Q: The target is a plasmid stabilization protein from Campylobacterales.

Target sequence: MLYKLIVQKKVMKFINKRTPKDKQNIDTKLKLLKSNPYPNNSLDIKKLTHSPFYRPRINNYRFIYEIIDEELVILMVDGDNRGDVY

Starting nanobody (VHH), numbered sequentially along the chain: EVQLLESGGGEVQPGGSLRLSCAASGFTFSSYSMSWYRQAPGKQREWVSTIYPGGGTRYAESVKGRFTISRDNAKNTLYLQMSSLRAEDTAVYYCAARSFDWTRRPRTPLGIYQYWGQGTLVTVKP

Predicted complex (target, then binder):
């Protein structure tokens, strides 16, 4: 069973600025999320305590999403590049 | 200037009901996701419920079936109808707003919200 993935415009812009190799890896991991968006052994997913949010780790990127379970929707609401130097 | 102003808190007996309101101004209310959070003394602030711009709703497991979130976009007001209240529902209740626009990287889950109210106290007395 696959979840519908909805990605905020700014998160999509973030993904589109990545190298082709990184975009391919992100796409592969997002397909895995669509089949199982809950914490599991296949993806490094953290459920953020006291919140409705989850945080998967995809390479050095951090995304935050919610699951609208009754509609089988993953709402991707944030994305960041942890590898960018501060 | 953006404001979120909660009201409707008070004292209530177990099993009772209260309706909280959050009046919003200074932003396009209808395009924001709106959430309720609560914080009991000595505890971390915790998520209660969210209503999305399209009208979809979600609830923490501890409040499902007892609380109903709603919004009135014409009045720029968020609501939380609470029923079957229990002692463990005693807390300061906060409304919070988040647009779908990406903002700064959050350091905590609460950092995803752009705006917060100051809270309204709900006390469920024995």
């Amino acid at each position: 069973m696959l979840y519908k993935l909805i990605v905020q415009k700014k998160v999509m812009k973030f993904i589109n600025k990545r190298t082709p190799k990184d975009k391919q890896n992100i796409d592969t991991k997002l397909k895995l999320l669509k089949s199982n968006p809950y914490p599991n052994n296949s993806l490094d997913i953290k459920k953020l305590t006291h919140s409705p949010f989850y945080r998967p780790r995809i390479n050095n990127y951090r995304f935050i999403y919610e699951i609208i379970d009754e509609e089988l929707v993953i709402l991707m609401v944030d994305g960041d590049n942890r590898g960018d130097v501060y | 200037e953006v404001q979120l102003l909660e009201s409707g808190g008070g004292e209530v007996q177990p099993g009772g009901s209260l309706r909280l309101s959050c009046a919003a101004s200074g932003f396009t209310f209808s395009s924001y996701s709106m959430s309720w959070y609560r914080q009991a003394p000595g505890k971390q602030r915790e998520w209660v419920s969210t209503i999305y711009p399209g009208g979809g709703t979600r609830y923490a497991e501890s409040v499902k079936g007892r609380f109903t979130i709603s919004r009135d976009n014409a009045k720029n007001t968020l609501y939380l109808q609470m029923s079957s209240l229990r002692a463990e529902d005693t807390a300061v209740y906060y409304c919070a707003a988040r647009s779908f626009d990406w903002t700064r990287r959050p350091r905590t889950p609460l950092g995803i919200y752009q705006y917060w109210g100051q809270g309204t106290l709900v006390t469920v007395k024995p």

A: All structures and effects described here are predictions, and none rests on a binding measurement.

Q: How would binding to the target shift if the binder took on Y113D?

A: It would likely weaken, so the start remains the running best. Binder Y113, in the CDR3 loop, rests against target F53, and with aspartate there the binder has no reliably predicted position. A small, charged side chain is presumably a poor partner for that nonpolar ring.

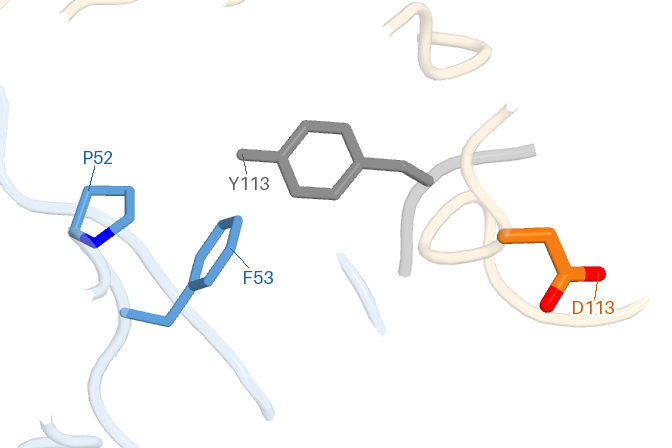
Y113D laid onto the earlier pose near target P52 and F53, with the old side chain gray, the new one orange and target residues blue. Each close-up shows one of several predicted models, with close polar atoms joined by dashes; the text counts only contacts that most of the models share.

Q: Is the R105P variant a stronger binder than the running best?

A: No, it is predicted to be about equivalent, and the edit is not kept. Binder R105, in CDR3, forms a salt bridge with target D80 but also sits near the positive target R62. Proline only grazes target M76. Losing an attraction and a repulsion together may roughly cancel out.

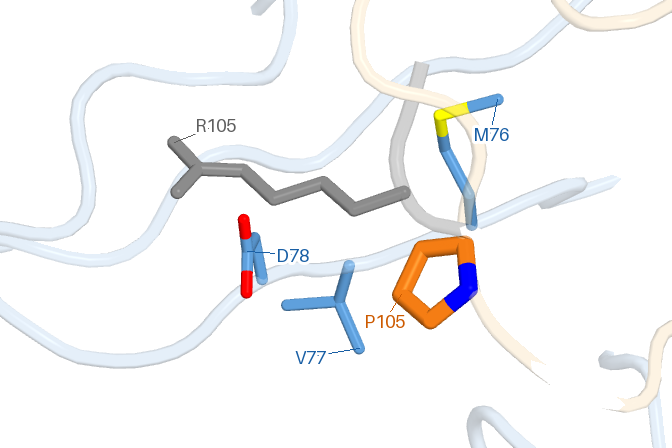
R105P near target M76, V77 and D78, with the old binder laid onto the new pose.

Q: Characterise the effect of Y52K with P109T on binding.

A: Unfavourable: predicted binding suffers, and both edits are dropped. Binder Y52, in CDR2, hydrogen-bonds to target E66 and lies against target I68, while binder P109, in CDR3, meets target L48 and F53. The variant cannot be placed with confidence, and this trial cannot divide the blame between its edits.

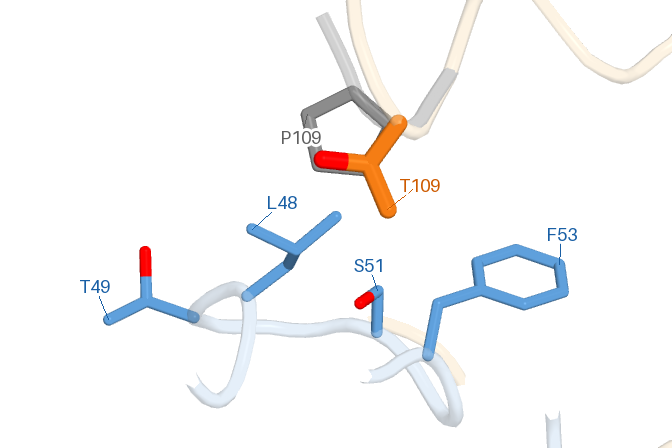
P109T laid onto the earlier pose near target L48, T49, S51 and F53.

Q: Does F100S give the target a stronger partner than the running best?

A: No, a roughly equivalent one by prediction, so it is not adopted. Binder F100, in CDR3, touches target Q8 and L75, and its backbone hydrogen-bonds to that glutamine. Serine only brushes target Q8, which suggests that the ring's contacts add little.

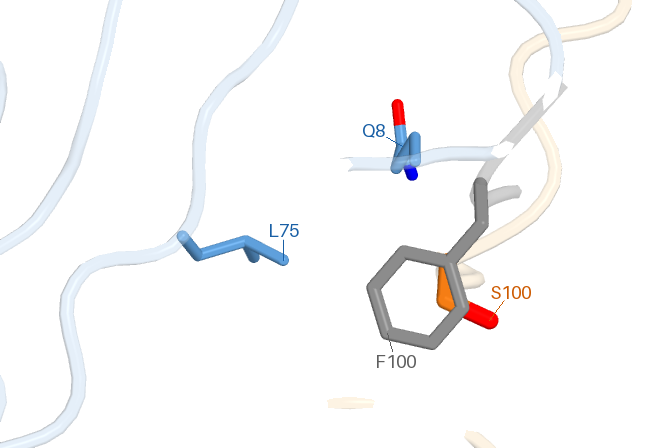
F100S beside target Q8 and L75.

Q: If we make Y52K alone, do we lose affinity?

A: Yes, predicted affinity falls, and tyrosine stays. Again no dependable pose emerges, so this edit is harmful even without P109T. Lysine might seem a match for the negative target E66, but a flexible, charged chain apparently cannot replace a ring that covers target I68 while presenting a hydroxyl to the glutamate.

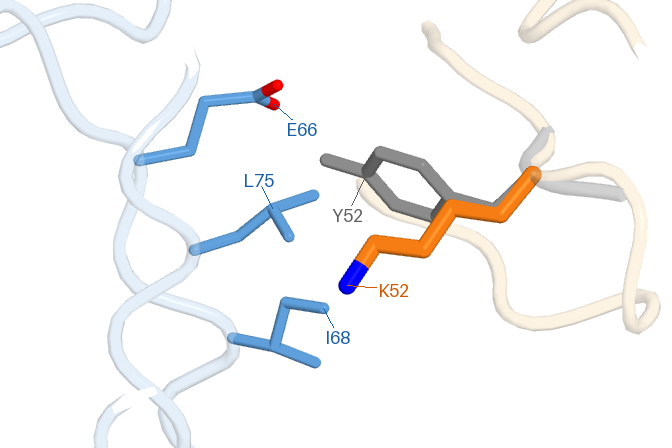
Y52K laid onto the earlier pose near target E66, I68 and L75.

Q: How would binding shift with Y113P?

A: It would likely weaken, leaving the running best unchanged. As with aspartate, the ring that meets target F53 is gone and the binder's placement becomes uncertain. Proline also restricts the backbone, but the missing aromatic surface is the simpler inference for both results.

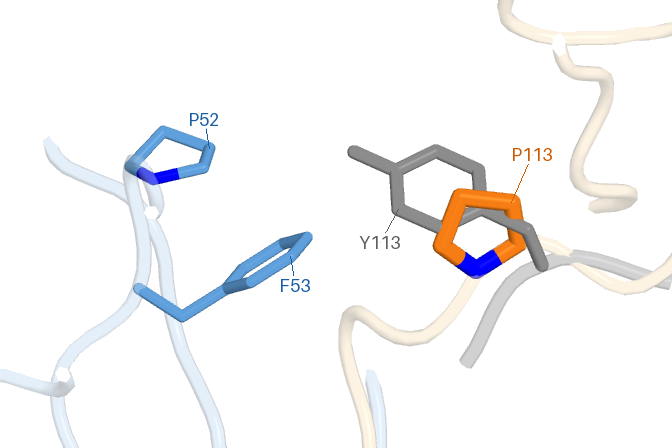
Y113P laid onto the earlier pose near target P52 and F53.

Q: Is the G56S variant a stronger binder than the running best?

A: Yes, it is predicted to be far stronger, and it becomes the running best. Binder G56, in CDR2, has no stable contact, whereas serine fits against target E70 and E71 and hydrogen-bonds to the latter. A small hydrogen-bond donor plausibly suits this acidic patch.

Contacts also appear elsewhere. Binder R58 hydrogen-bonds to the backbone of target P52, the backbone of binder W102 bonds to target Q8, and binder P109 reaches target Y86. Part of the gain may therefore come from better seating overall.

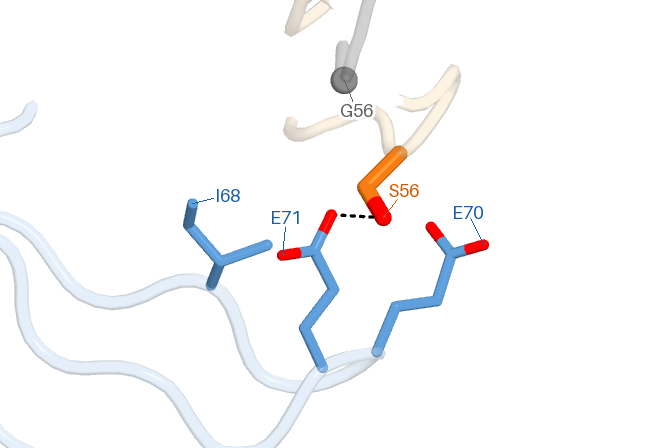
G56S beside target I68, E70 and E71.

Q: Characterise the effect of Y52F on binding.

A: Strongly unfavourable: modelled binding suffers greatly, and the edit is discarded. Phenylalanine still lies against target E66 and I68, but loses the hydrogen bond to E66 and the contact with target L75. The binder shifts, its S56 leaves target E71, and its S56 and R58 engage target D69. Since only a hydroxyl is removed, that group probably holds CDR2 in register, which also fits the lysine result.

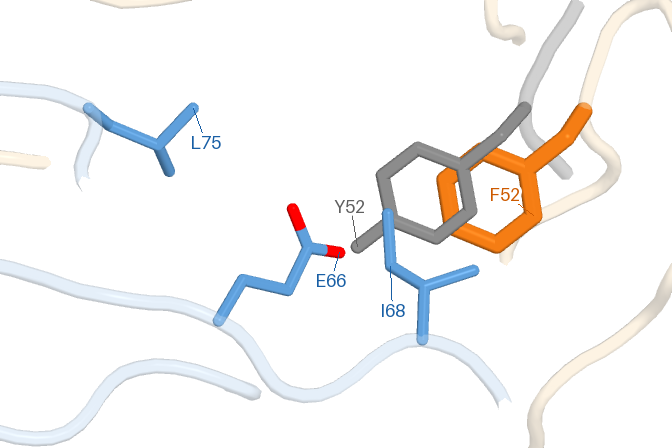
Y52F beside target E66, I68 and L75.

Q: Does R98M give the target a stronger partner?

A: No, an equivalent one is expected, so arginine stays. Binder R98, in CDR3, forms a salt bridge with target E66. Methionine instead touches target V77, as binder I112 now does too, and a backbone hydrogen bond to target Q8 passes from binder W102 to S99. The added nonpolar contact may offset the lost charge pair.

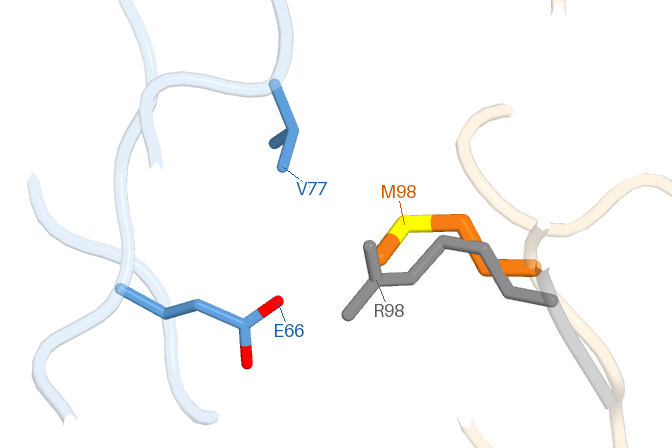
R98M beside target E66 and V77.

Q: If we make F100S now that G56S is in place, do we lose affinity?

A: No, predicted affinity is about the same, and the running best stands. Here binder F100 touches target I6, V7, Q8 and L75, with a backbone hydrogen bond to Q8. Serine keeps only a contact with Q8. Binder W102 also loses its bond to that residue, while binder I112 gains target V77. A side chain can evidently touch a broad patch and still be replaceable.

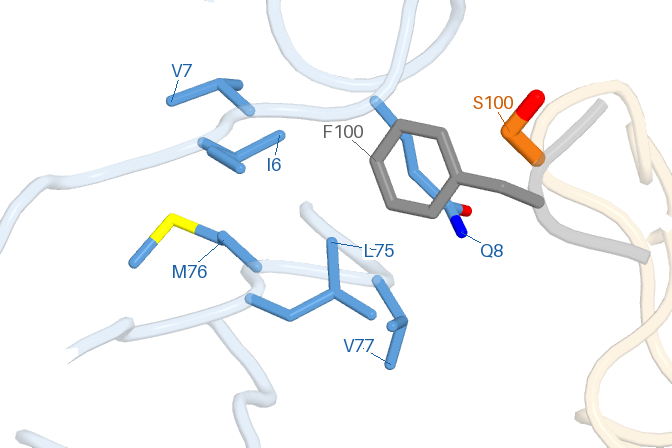
F100S among target I6, V7, Q8 and L75.

Q: How would binding shift if the binder took on R105Y?

A: It would likely weaken, so the edit is set aside. Tyrosine trades the salt bridge with target D80 for contacts with target K10, M76 and Y86. The pose moves, separating binder S56 from target E71 and binder R58 from target I67. Proline is tolerated here in the starting design, so the bulky ring displacing the binder seems a likelier cause than the lost salt bridge alone.

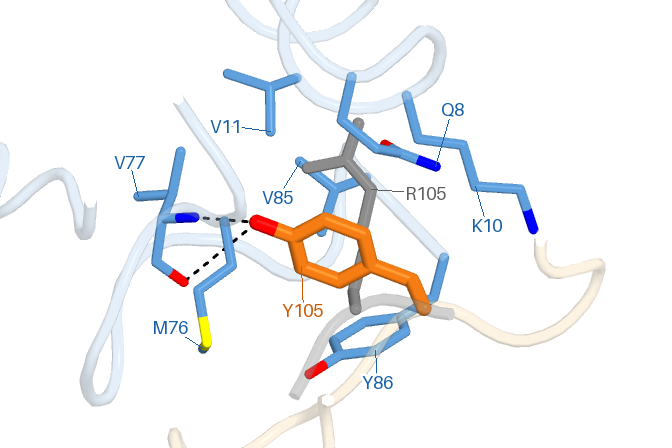
R105Y near target K10, M76 and Y86, with the old binder laid onto the new pose.

Q: Is the Y113H variant a stronger binder than the running best?

A: No, it is predicted to be far weaker and is not kept. Tyrosine leans on target F53, while histidine makes no lasting contact with the target. Although aromatic, histidine is smaller and more polar. Together with aspartate and proline, it suggests that this position needs a large, mostly nonpolar ring.

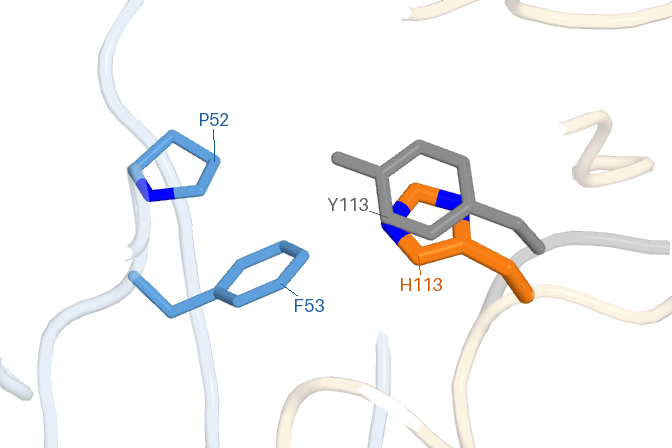
Y113H beside target P52 and F53.

Q: Characterise the effect of T108V on binding.

A: Unfavourable: computed binding suffers, and threonine stays. Binder T108, in CDR3, only skims target Y86, and valine has no persistent contact. The edit swaps a hydroxyl for a methyl group, but the interface contacts do not explain the loss.

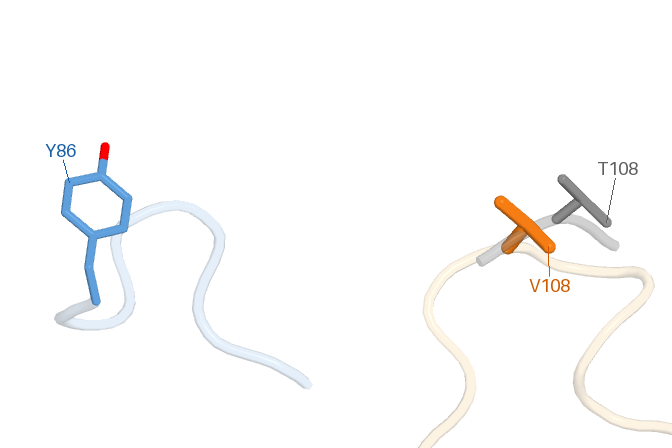
T108V beside target Y86.

Q: Does R58F give the target a stronger partner?

A: No, a far weaker one is predicted, and the running best keeps its arginine. Binder R58, in CDR2, lies against target P52 and I67 and hydrogen-bonds to the backbone of each. The phenylalanine side chain can make neither bond and touches only target I68. The pose shifts, with binder S56 exchanging target E71 for D69, and binder F100 exchanging target V7 for V73. Arginine's long reach and several donor groups probably anchor the binder across two separate stretches of the target chain.

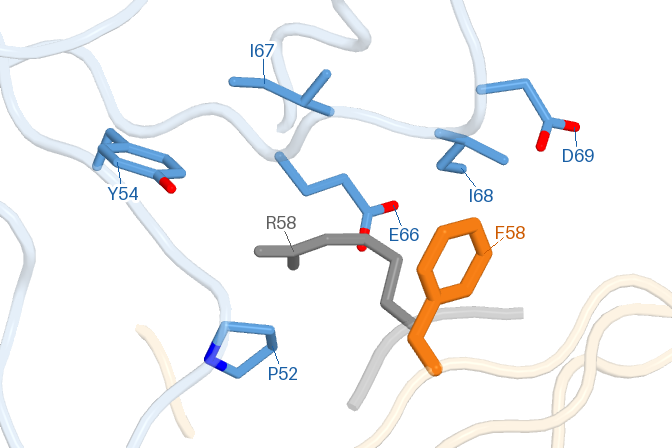
R58F near target P52, I67 and I68.

Q: If we make T103D with I112L, do we lose affinity?

A: No, we are predicted to gain it, and both CDR3 edits enter the running best. Binder T103 just reaches target K10, and aspartate lightly touches target Q8 and K10. At binder position 112, leucine keeps the contact with target F53 and adds target V77. Meanwhile, binder P106 loses touch with target D78.

Leucine may fit the nonpolar patch better, and aspartate may benefit from the nearby lysine, although no salt bridge appears. Neither edit is tried alone, so neither can take the credit.

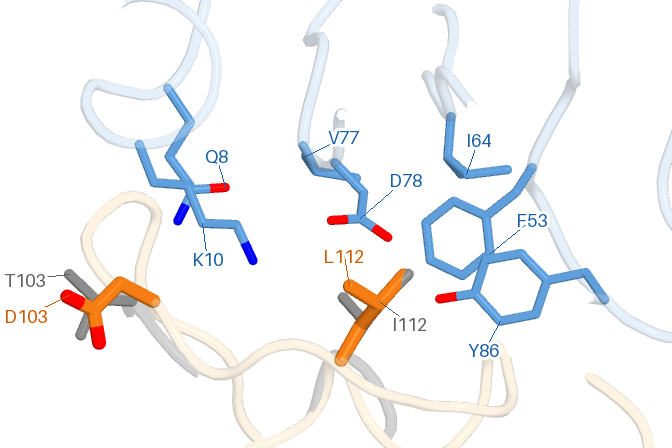
T103D and I112L near target Q8, K10, F53 and V77.

Q: How would binding shift if the binder took on W102N?

A: It is predicted to strengthen, and the edit joins the running best. Binder W102, in CDR3, hydrogen-bonds to target Q8 through its backbone, with no steady contact from its large ring. Asparagine only grazes target Q8 and K10, but the neighbouring binder D101 now settles against target K9 and hydrogen-bonds to its backbone. Binder T57 loses a backbone bond to target E70, and binder L112 leaves target V77. The smaller, polar residue may help indirectly, by letting the loop sit differently.

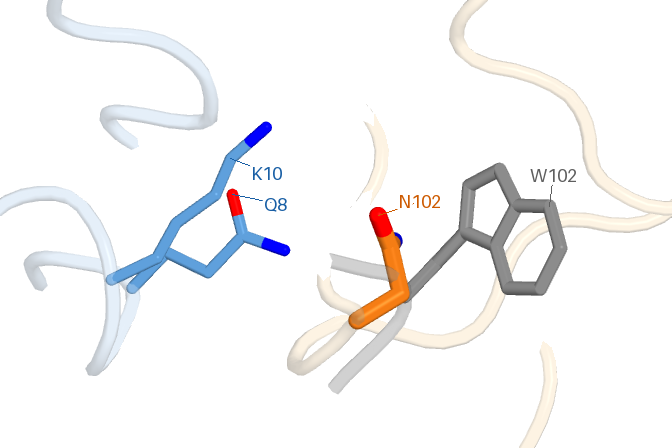
W102N beside target Q8 and K10.

Q: Is the S56N variant a stronger binder than the running best?

A: No, it is modelled as far weaker, so serine stays. Binder S56 nestles against target E70 and E71 and hydrogen-bonds to both, whereas asparagine meets only target I68. Binder Y52 and F100 also lose target L75, and new contacts, such as a bond from binder E46 to target H50, apparently do not compensate. Asparagine can donate hydrogen bonds too, so size or geometry is the likely problem: glycine offers no side chain, and asparagine seems too large for the place serine fills.

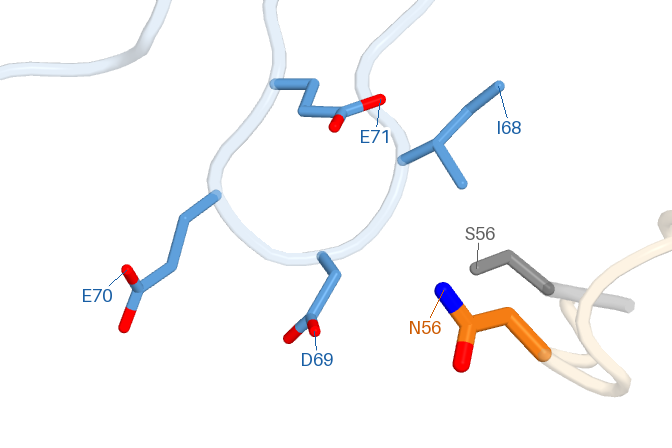
S56N beside target I68, D69, E70 and E71.

Q: Which design is best overall?

A: The one carrying G56S, W102N, T103D and I112L. It is predicted to bind far better than the start, and its interface is modelled with confidence.

Final sequence: EVQLLESGGGEVQPGGSLRLSCAASGFTFSSYSMSWYRQAPGKQREWVSTIYPGGSTRYAESVKGRFTISRDNAKNTLYLQMSSLRAEDTAVYYCAARSFDNDRRPRTPLGLYQYWGQGTLVTVKP

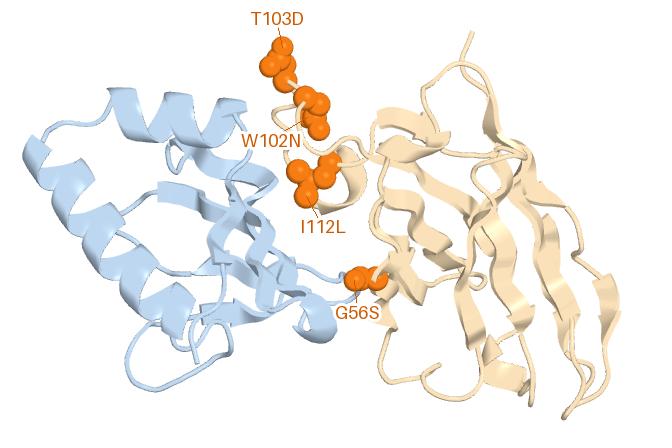
The whole final complex, with the target pale blue, the binder pale orange and the side chains that differ from the start as orange spheres.

Q: What does this target want from a binder?

A: The predictions favour precisely placed hydrogen bonds from CDR2: tyrosine at binder position 52 for target E66, serine at 56 for target E70 and E71, and arginine at 58 for the backbone of target P52 and I67. In CDR3 they favour a large aromatic ring at 113 against target F53, which binder P109 and L112 also touch. Threonine is preferred to valine at 108, asparagine to tryptophan at 102, and binder D103 and L112 are supported only as a pair. The binder's framework residues Q44, E46 and W47 meet the loop around target H50, but their importance is untested.

Binder positions 98 and 100 look more forgiving, and 105 accepts proline in the starting design. The predictions argue against losing the tyrosine hydroxyl at 52, enlarging serine 56, removing the hydrogen-bond donors at 58, adding a bulky ring at 105, or putting a smaller or more polar side chain at 113.